Engineer: What surface of the target, the cysteine-rich CPCC protein from Gammaproteobacteria, does this nanobody cover?

Analyst: A patch of strands, loops and helix that mixes aromatic, aliphatic and charged side chains. Nothing here is measured: the structures are computed, and each effect comes from comparing predicted interfaces.

Engineer: The target sequence is: MFLDMREESRTVECPCCGYICLKSGEYGEICQICYWEYDEEVEFRGTNPSVLNHGLTLIEARNNFDQFGACEERLVQYCLPPEARKEYKHVSET

The starting nanobody is: EVQLQASGGGLVQPGGSLRLSCAASGIDVSQITMSWYRQAPGKQREVVATINENGRKAYQDSVEGRFTISRDMAKNTVYLQMNSLKPEDTAVYFCNARIFGEPPKRYWGQGTQVTVSS

Predicted complex (target, then binder):
């Protein structure tokens, strides 16, 4: 109810896939592109297991995204396909 | 229609044990990621333990070795066995279900209070 008005734009980068696709970047927000669950505690190191992502590290998730299009291979079927990702900006774009 | 019913909290002395239960309906706990979260007064809600559909488990460092997440597929229930409880484990505990799909969805159970006090 009170949060509805703040949920309209996607302005936060997903640290796994690099797309600016998160609404708020709140703890546990699920990226619809790669299915990484936003975990502020692991972003800066990237090598520590994320409990929120059942032990997956950010480095592993990034490698998986580059290879399969999802933070884990088993989740590819739920992630946005490459064509749908074009509606979002990627941090590599200038 | 998805409902998560958490129970098993209570008052316990340091060093004691409790087993939390999260009975689920409207979803199959064997097909999704189930988690336990806790929130102490004035603090952010934090994940304590997670079990995914393949049975892979992860624990917060402060509880690893003391807490065990498990599930009973016949009862569609997820458990958190909490041993060697400490005052800093005092919090409201919540179970959570993450359902894969477009869009991904989360469902929360009601909290159950755990108090560790002498």
């Amino acid at each position: 109810m009170f949060l509805d008005m703040r949920e309209e734009s996607r302005t936060v980068e997903c640290p796994c896939c690099g797309y600016i696709c998160l609404k708020s970047g709140e703890y546990g927000e699920i990226c619809q592109i790669c299915y990484w669950e936003y975990d502020e505690e692991v972003e800066f190191r990237g090598t520590n297991p994320s409990v929120l992502n059942h032990g997956l590290t950010l480095i592993e998730a990034r490698n998986n995204f580059d290879q399969f299009g999802a933070c884990e291979e088993r989740l590819v079927q739920y992630c946005l396909p490459p064509e749908a990702r074009k509606e979002y900006k990627h941090v590599s774009e200038t | 229609e998805v409902q998560l019913q958490a129970s098993g909290g209570g008052l316990v002395q340091p060093g004691g044990s409790l087993r939390l239960s999260c009975a689920a309906s409207g979803i199959d706990v064997s097909q999704i990621t189930m988690s336990w979260y806790r929130q102490a007064p004035g603090k952010q809600r934090e994940v304590v333990a997670t079990i995914n559909e393949n049975g892979r488990k992860a624990y917060q460092d402060s509880v690893e070795g003391r807490f065990t997440i498990s599930r009973d597929m016949a009862k569609n229930t997820v458990y958190l066995q909490m041993n060697s409880l400490k005052p800093e484990d005092t919090a409201v505990y919540f179970c959570n279900a993450r359902i894969f799909g477009e869009p991904p969805k989360r469902y929360w159970g009601q909290g159950t209070q755990v108090t560790v006090s002498s």

Numbering runs sequentially along each chain, with no antibody scheme. The template is the best design so far, and edits are always to the binder.

Take Pro103Met in CDR3. The starting design has no reliable pose, so the proline has no known partners. Does binding get worse or better?

Analyst: Most likely neither, by the prediction. The pose stays uncertain, and the template is unchanged.

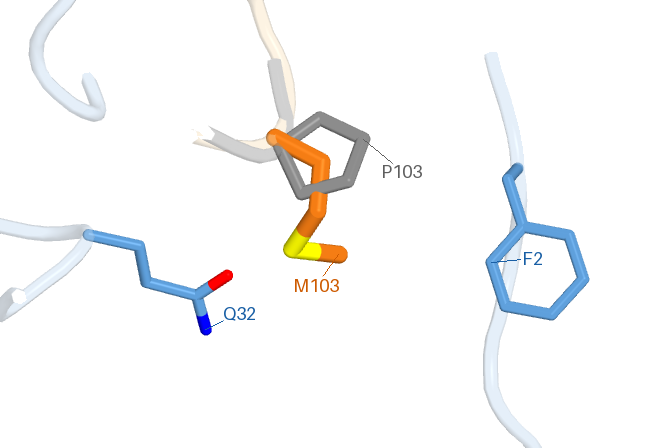
Pro103Met near target Phe2 and Gln32, with the old side chain gray, the new one orange and target residues blue. The close-ups each come from a single predicted structure, whose polar contacts are dashed; the discussion ignores those that don't recur across predictions.

Engineer: Does Asn52Phe, at a CDR2 position also without defined contacts, improve recognition?

Analyst: No, predicted recognition is unaffected. The ring rests against target Asn53 and His54, apparently to little benefit, so Asn52 stays.

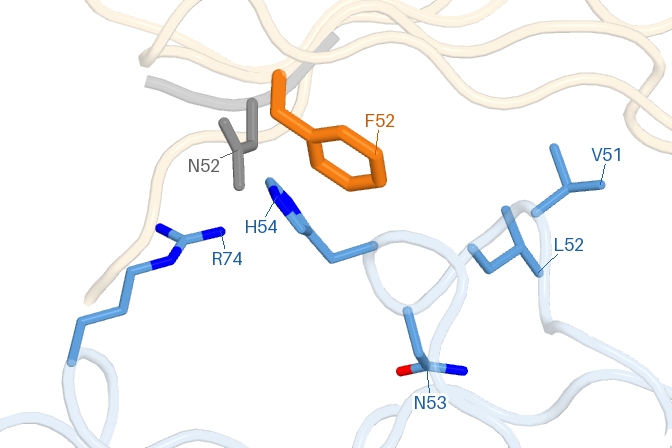
Asn52Phe with target Val51, Leu52, Asn53, His54 and Arg74.

Engineer: Thr50 in CDR2 has no established partner either. Is the interaction reinforced by Thr50Ser?

Analyst: No, it is predicted to be left as is. Removing the methyl group leaves the pose unresolved, and the edit is dropped.

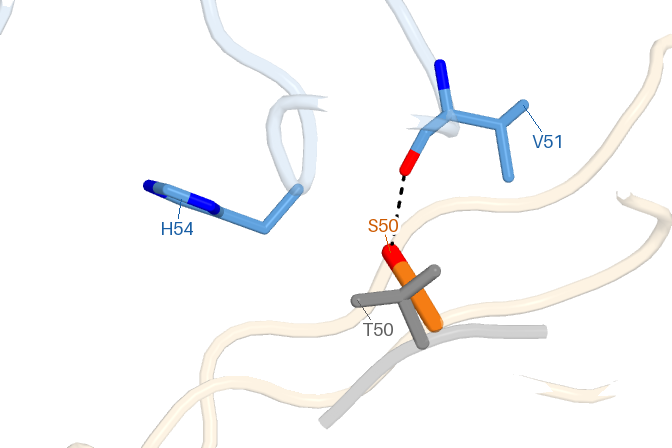
Thr50Ser with target Val51 and His54.

Engineer: In what direction, if any, would Glu53Ser move binding? This CDR2 glutamate's contacts are also unknown.

Analyst: Downward, in the model, so Glu53 stays. The negative charge may matter, but without a dependable pose that is a guess.

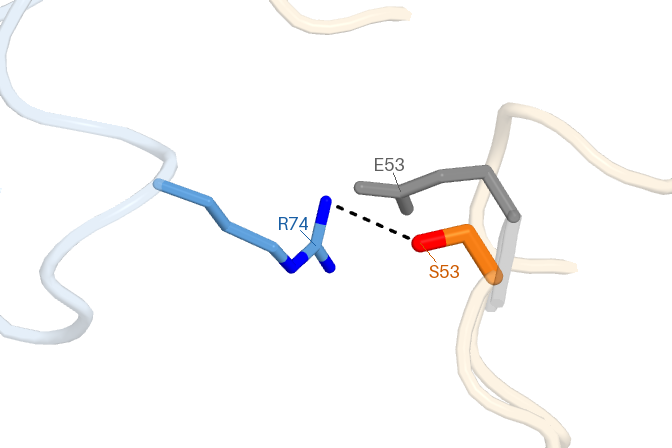
Glu53Ser with target Arg74.

Engineer: Is binding worse or better with Ala58Leu, another CDR2 position with no settled contacts?

Analyst: Worse, the prediction says, and alanine stays. Leucine is bulkier, but the pose is too uncertain to show a cause.

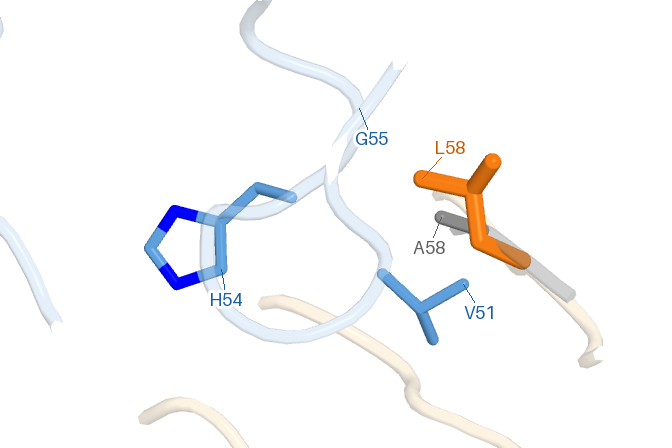
Ala58Leu with target Val51, His54 and Gly55.

Engineer: Its neighbor Tyr59 has no known partner. Does Tyr59Arg improve recognition?

Analyst: Yes, predicted recognition improves, and this variant becomes the template. Arg59 only grazes target Val51, which hardly explains the gain.

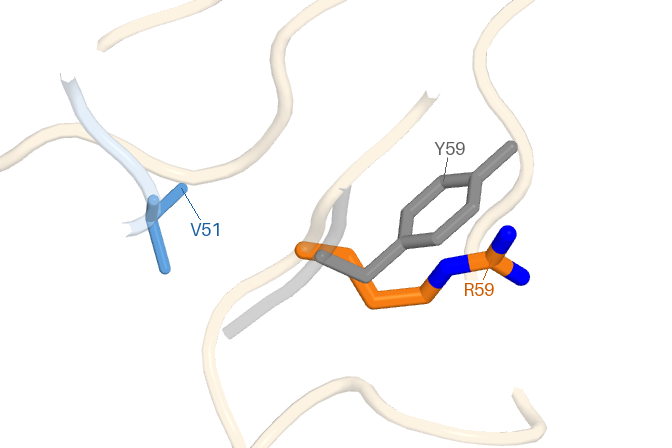
Tyr59Arg with target Val51.

Engineer: In this template, CDR3's Glu102 just brushes target Tyr35 and Leu80. Is the interaction reinforced by Glu102His?

Analyst: Yes, it is predicted to be, and the edit is carried forward. His102 hydrogen-bonds to the backbone of target Tyr78 and packs against Tyr78 and Cys79. A ring that can donate a hydrogen bond probably suits this largely nonpolar spot better than a carboxylate.

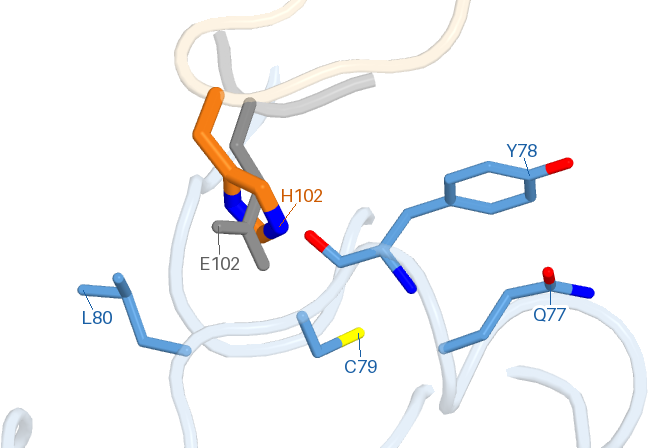
Glu102His with target Gln77, Tyr78, Cys79 and Leu80.

Engineer: Glu53 now forms a salt bridge with target Arg74. Which way would Glu53Ile move binding?

Analyst: Downward, as modelled, so the template stands. Isoleucine lies against Arg74 but cannot pair with its charge. Binder Asn52 and Arg56 gain polar contacts, while Val47 loses its backbone hydrogen bond to target Tyr27 and Thr50 leaves target Val51. Since serine also fared worse, the acid is probably what counts.

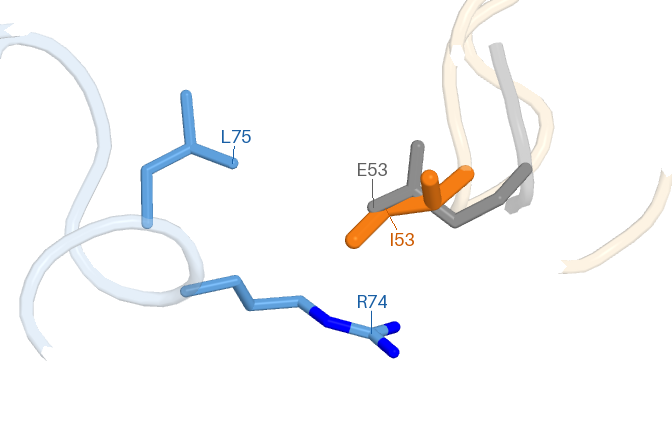
Glu53Ile with target Arg74 and Leu75.

Engineer: Consider Glu53Asp with Arg106Ile. Glu53 pairs with target Arg74, while Arg106 in CDR3 bonds to the target's Gly28 backbone, packs against Ile30 and pairs with Glu37. Worse or better?

Analyst: Most likely neither, by the prediction, and neither edit is kept. Asp53 preserves the salt bridge, while Ile106 retains only the Ile30 contact. Arg106's polar contacts may be dispensable, though the two edits could offset each other.

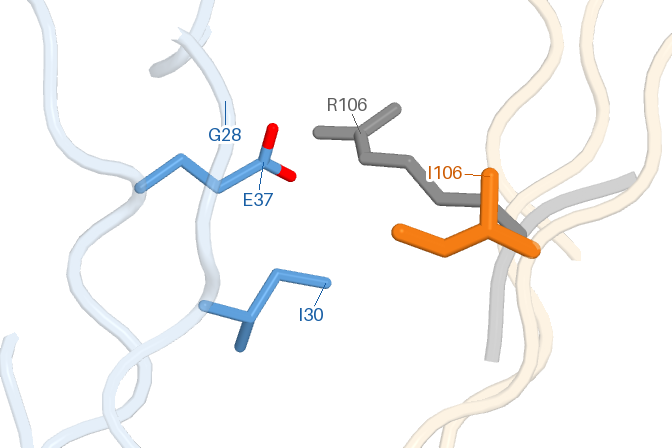
Arg106Ile with target Gly28, Ile30 and Glu37.

Engineer: Does Asn52Thr with Arg98Lys improve recognition? Asn52 lies against target His54, and CDR3's Arg98 touches target Ile30 and forms a salt bridge with Glu37.

Analyst: Yes, computed recognition improves, and both edits enter the template. Thr52 reaches target Arg74 as well as His54, and Lys98 keeps the arginine's contacts, although binder Thr50 loses a hydrogen bond to the target's Val51 backbone. The shorter lysine or the branched threonine may fit better, but neither can be credited alone.

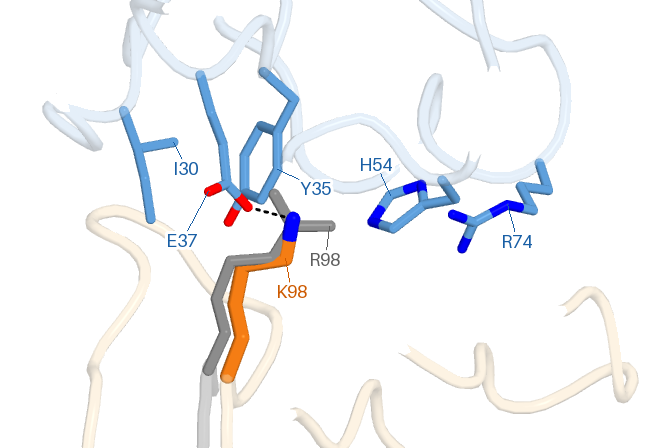
Arg98Lys with target Ile30, Tyr35, Glu37, His54 and Arg74.

Engineer: Arg56 in CDR2 packs against target His54, bonds to its backbone and pairs with Glu72. His102 here rests on target Leu80. Is the interaction reinforced by Arg56Pro with His102Asp?

Analyst: No, it is predicted to be severely undermined, and both edits are discarded. The variant has no credible pose. Proline cannot supply arginine's bonds, and aspartate brings an acid back to a nonpolar spot, so either could contribute.

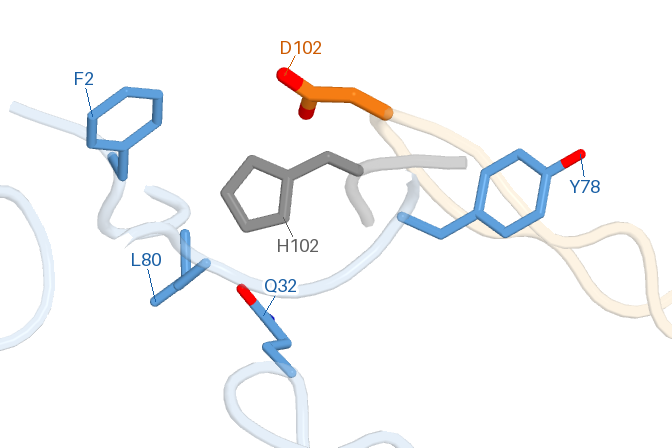
His102Asp, with the variant laid onto the earlier design's pose, and target Phe2, Gln32, Tyr78 and Leu80.

Engineer: Asn54 in CDR2 makes only glancing contact with target Arg74. In what direction would Asn54Leu move binding?

Analyst: In none; predicted binding stays put, as does the template. Leucine settles against Arg74, but nonpolar contact with that charged side chain seems to add little.

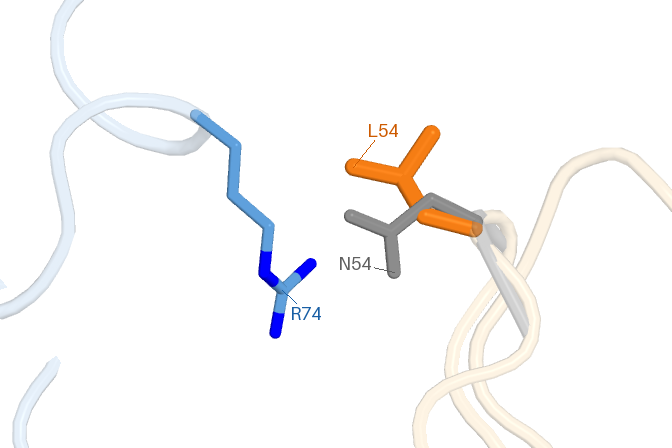
Asn54Leu with target Arg74.

Engineer: CDR3's Phe100 nestles against target Tyr35, Leu75 and Tyr78. Is binding worse or better with Phe100Leu?

Analyst: Neither, the model suggests, so Phe100 stays. Leucine touches the same residues, and binder Thr33 gains contact with target His54. This site seems to accept hydrophobic bulk with or without a ring.

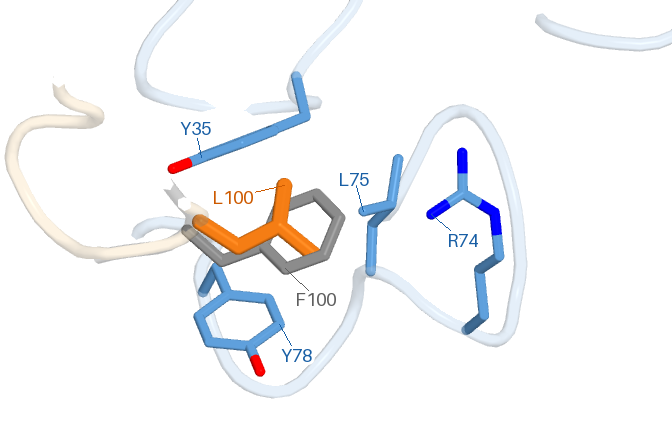
Phe100Leu with target Tyr35, Arg74, Leu75 and Tyr78.

Engineer: Does Arg56Pro alone improve recognition? It again replaces the arginine that holds target His54 and Glu72.

Analyst: No, predicted recognition worsens, and Arg56 stays. Proline makes no lasting contact, and binder Val47, Thr50 and Thr52 lose their links to target Tyr27, Val51 and Arg74, respectively. Target Glu41 now pairs with binder Arg59 but also sits near the acidic Glu46 and Asp61 of the binder. Arg56 probably anchors this side of the interface. The drop is smaller than with the double edit, suggesting that His102Asp added harm there.

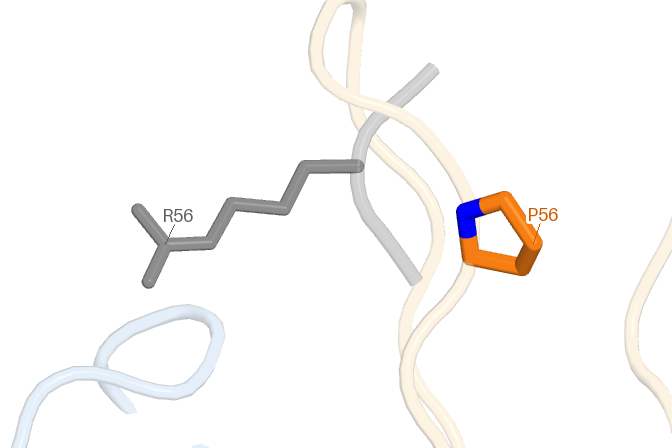
Arg56Pro, with the old binder laid onto the new pose and no target residue close enough to draw.

Engineer: Thr33 in CDR1 scarcely reaches target His54, and Thr52 touches His54 and Arg74. Is the interaction reinforced by Thr33Glu with Thr52Asp?

Analyst: No, it is predicted to be left as is, and neither edit is kept. Both acids form salt bridges with target Arg74, and Glu33 hydrogen-bonds to His54. However, Glu33 also nears the like-charged target Glu37, binder Thr50 and Ala58 leave target Val51, and Arg56 loses its bond to the His54 backbone. Gains and losses may cancel.

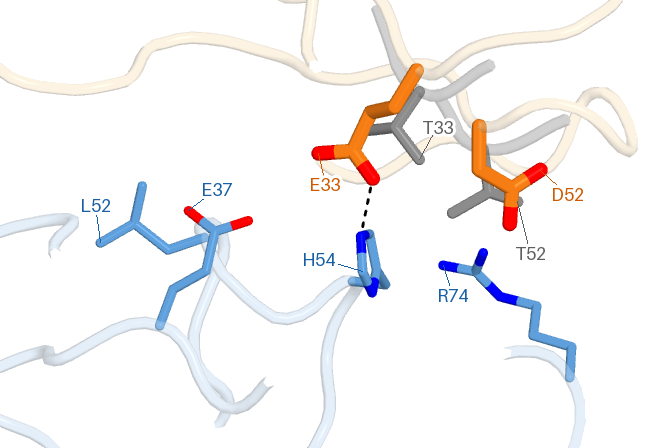
Thr33Glu and Thr52Asp with target Glu37, Leu52, His54 and Arg74.

Engineer: Which way would Thr33Asp move binding, starting from that same faint contact with target His54?

Analyst: Upward, in the prediction, and it joins the template. Asp33 hydrogen-bonds to His54 and forms a salt bridge with target Arg74, although binder Lys98 now sits near that arginine's like charge. The short acid probably works by reaching both partners without approaching target Glu37.

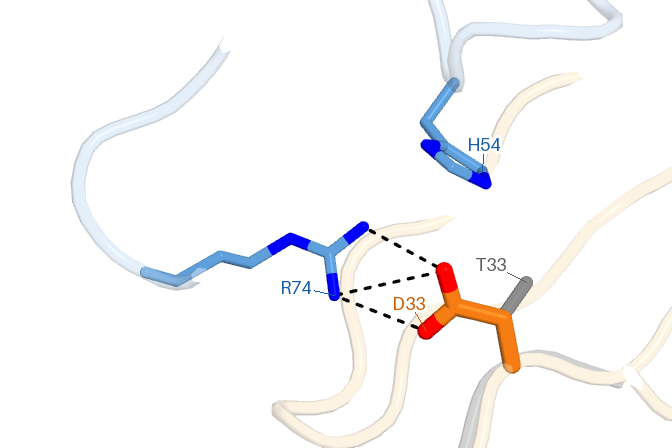
Thr33Asp with target His54 and Arg74.

Engineer: With Asp33 in place, Thr52 still touches target His54 and Arg74. Is binding worse or better with Thr52Asp?

Analyst: Worse, according to the model, so threonine stays. Asp52 keeps both contacts and adds a salt bridge to Arg74, but lies close to target Glu72. That repulsion may outweigh another acid on an arginine already paired with binder Asp33 and Glu53.

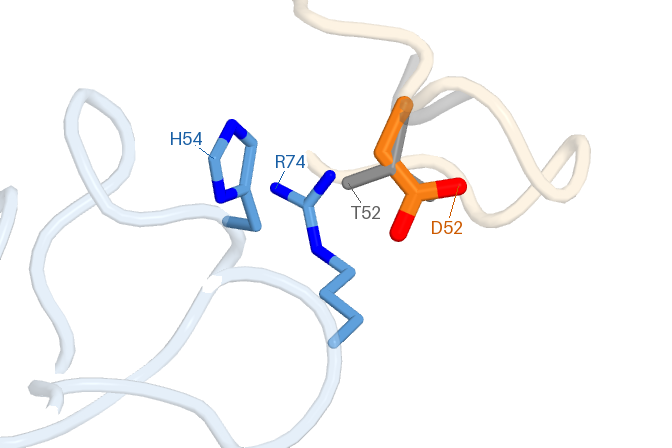
Thr52Asp with target His54 and Arg74.

Engineer: Which design comes out best overall?

Analyst: The one carrying Thr33Asp, Asn52Thr, Tyr59Arg, Arg98Lys and Glu102His. Its predicted binding is far better than the start's, and its interface is modelled with confidence.

Its sequence is: EVQLQASGGGLVQPGGSLRLSCAASGIDVSQIDMSWYRQAPGKQREVVATITENGRKARQDSVEGRFTISRDMAKNTVYLQMNSLKPEDTAVYFCNAKIFGHPPKRYWGQGTQVTVSS

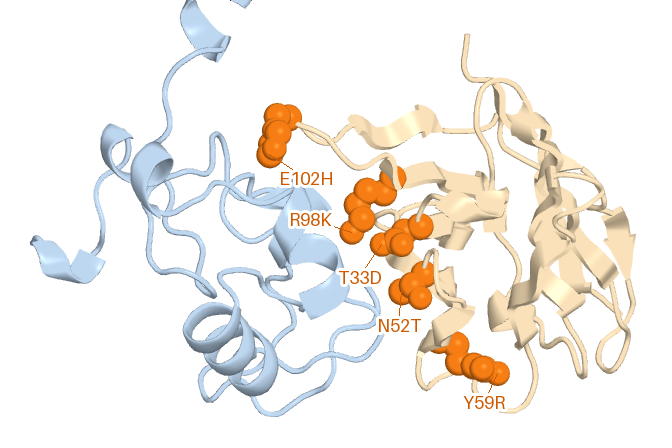
The final complex, with the target pale blue, the binder pale orange and side chains that differ from the start as orange spheres.

Engineer: What does this target want from a binder?

Analyst: The predictions favor acids at binder positions 33 and 53 to pair with target Arg74, with Asp33 also bonding to His54. They favor a compact, neutral threonine at 52 and lysine at 98, though those were gained only together, and arginine at 56 to hold the target's His54 backbone and Glu72. Arginine is also preferred at 59, for unclear reasons.

In CDR3, they favor a hydrophobic side chain at 100 against target Tyr35, Leu75 and Tyr78, and histidine at 102 against Tyr78, Cys79 and Leu80. Binder Lys98 and Arg106 meet target Ile30 and Glu37, while framework Tyr37 and Val47 cover target Leu52.

They disfavor losing the acid at 53, proline at 56, leucine at 58 and an acid at 102. They also disfavor aspartate at 52 once Asp33 is present: a new salt bridge may not pay if it puts the acid beside one of the target's own.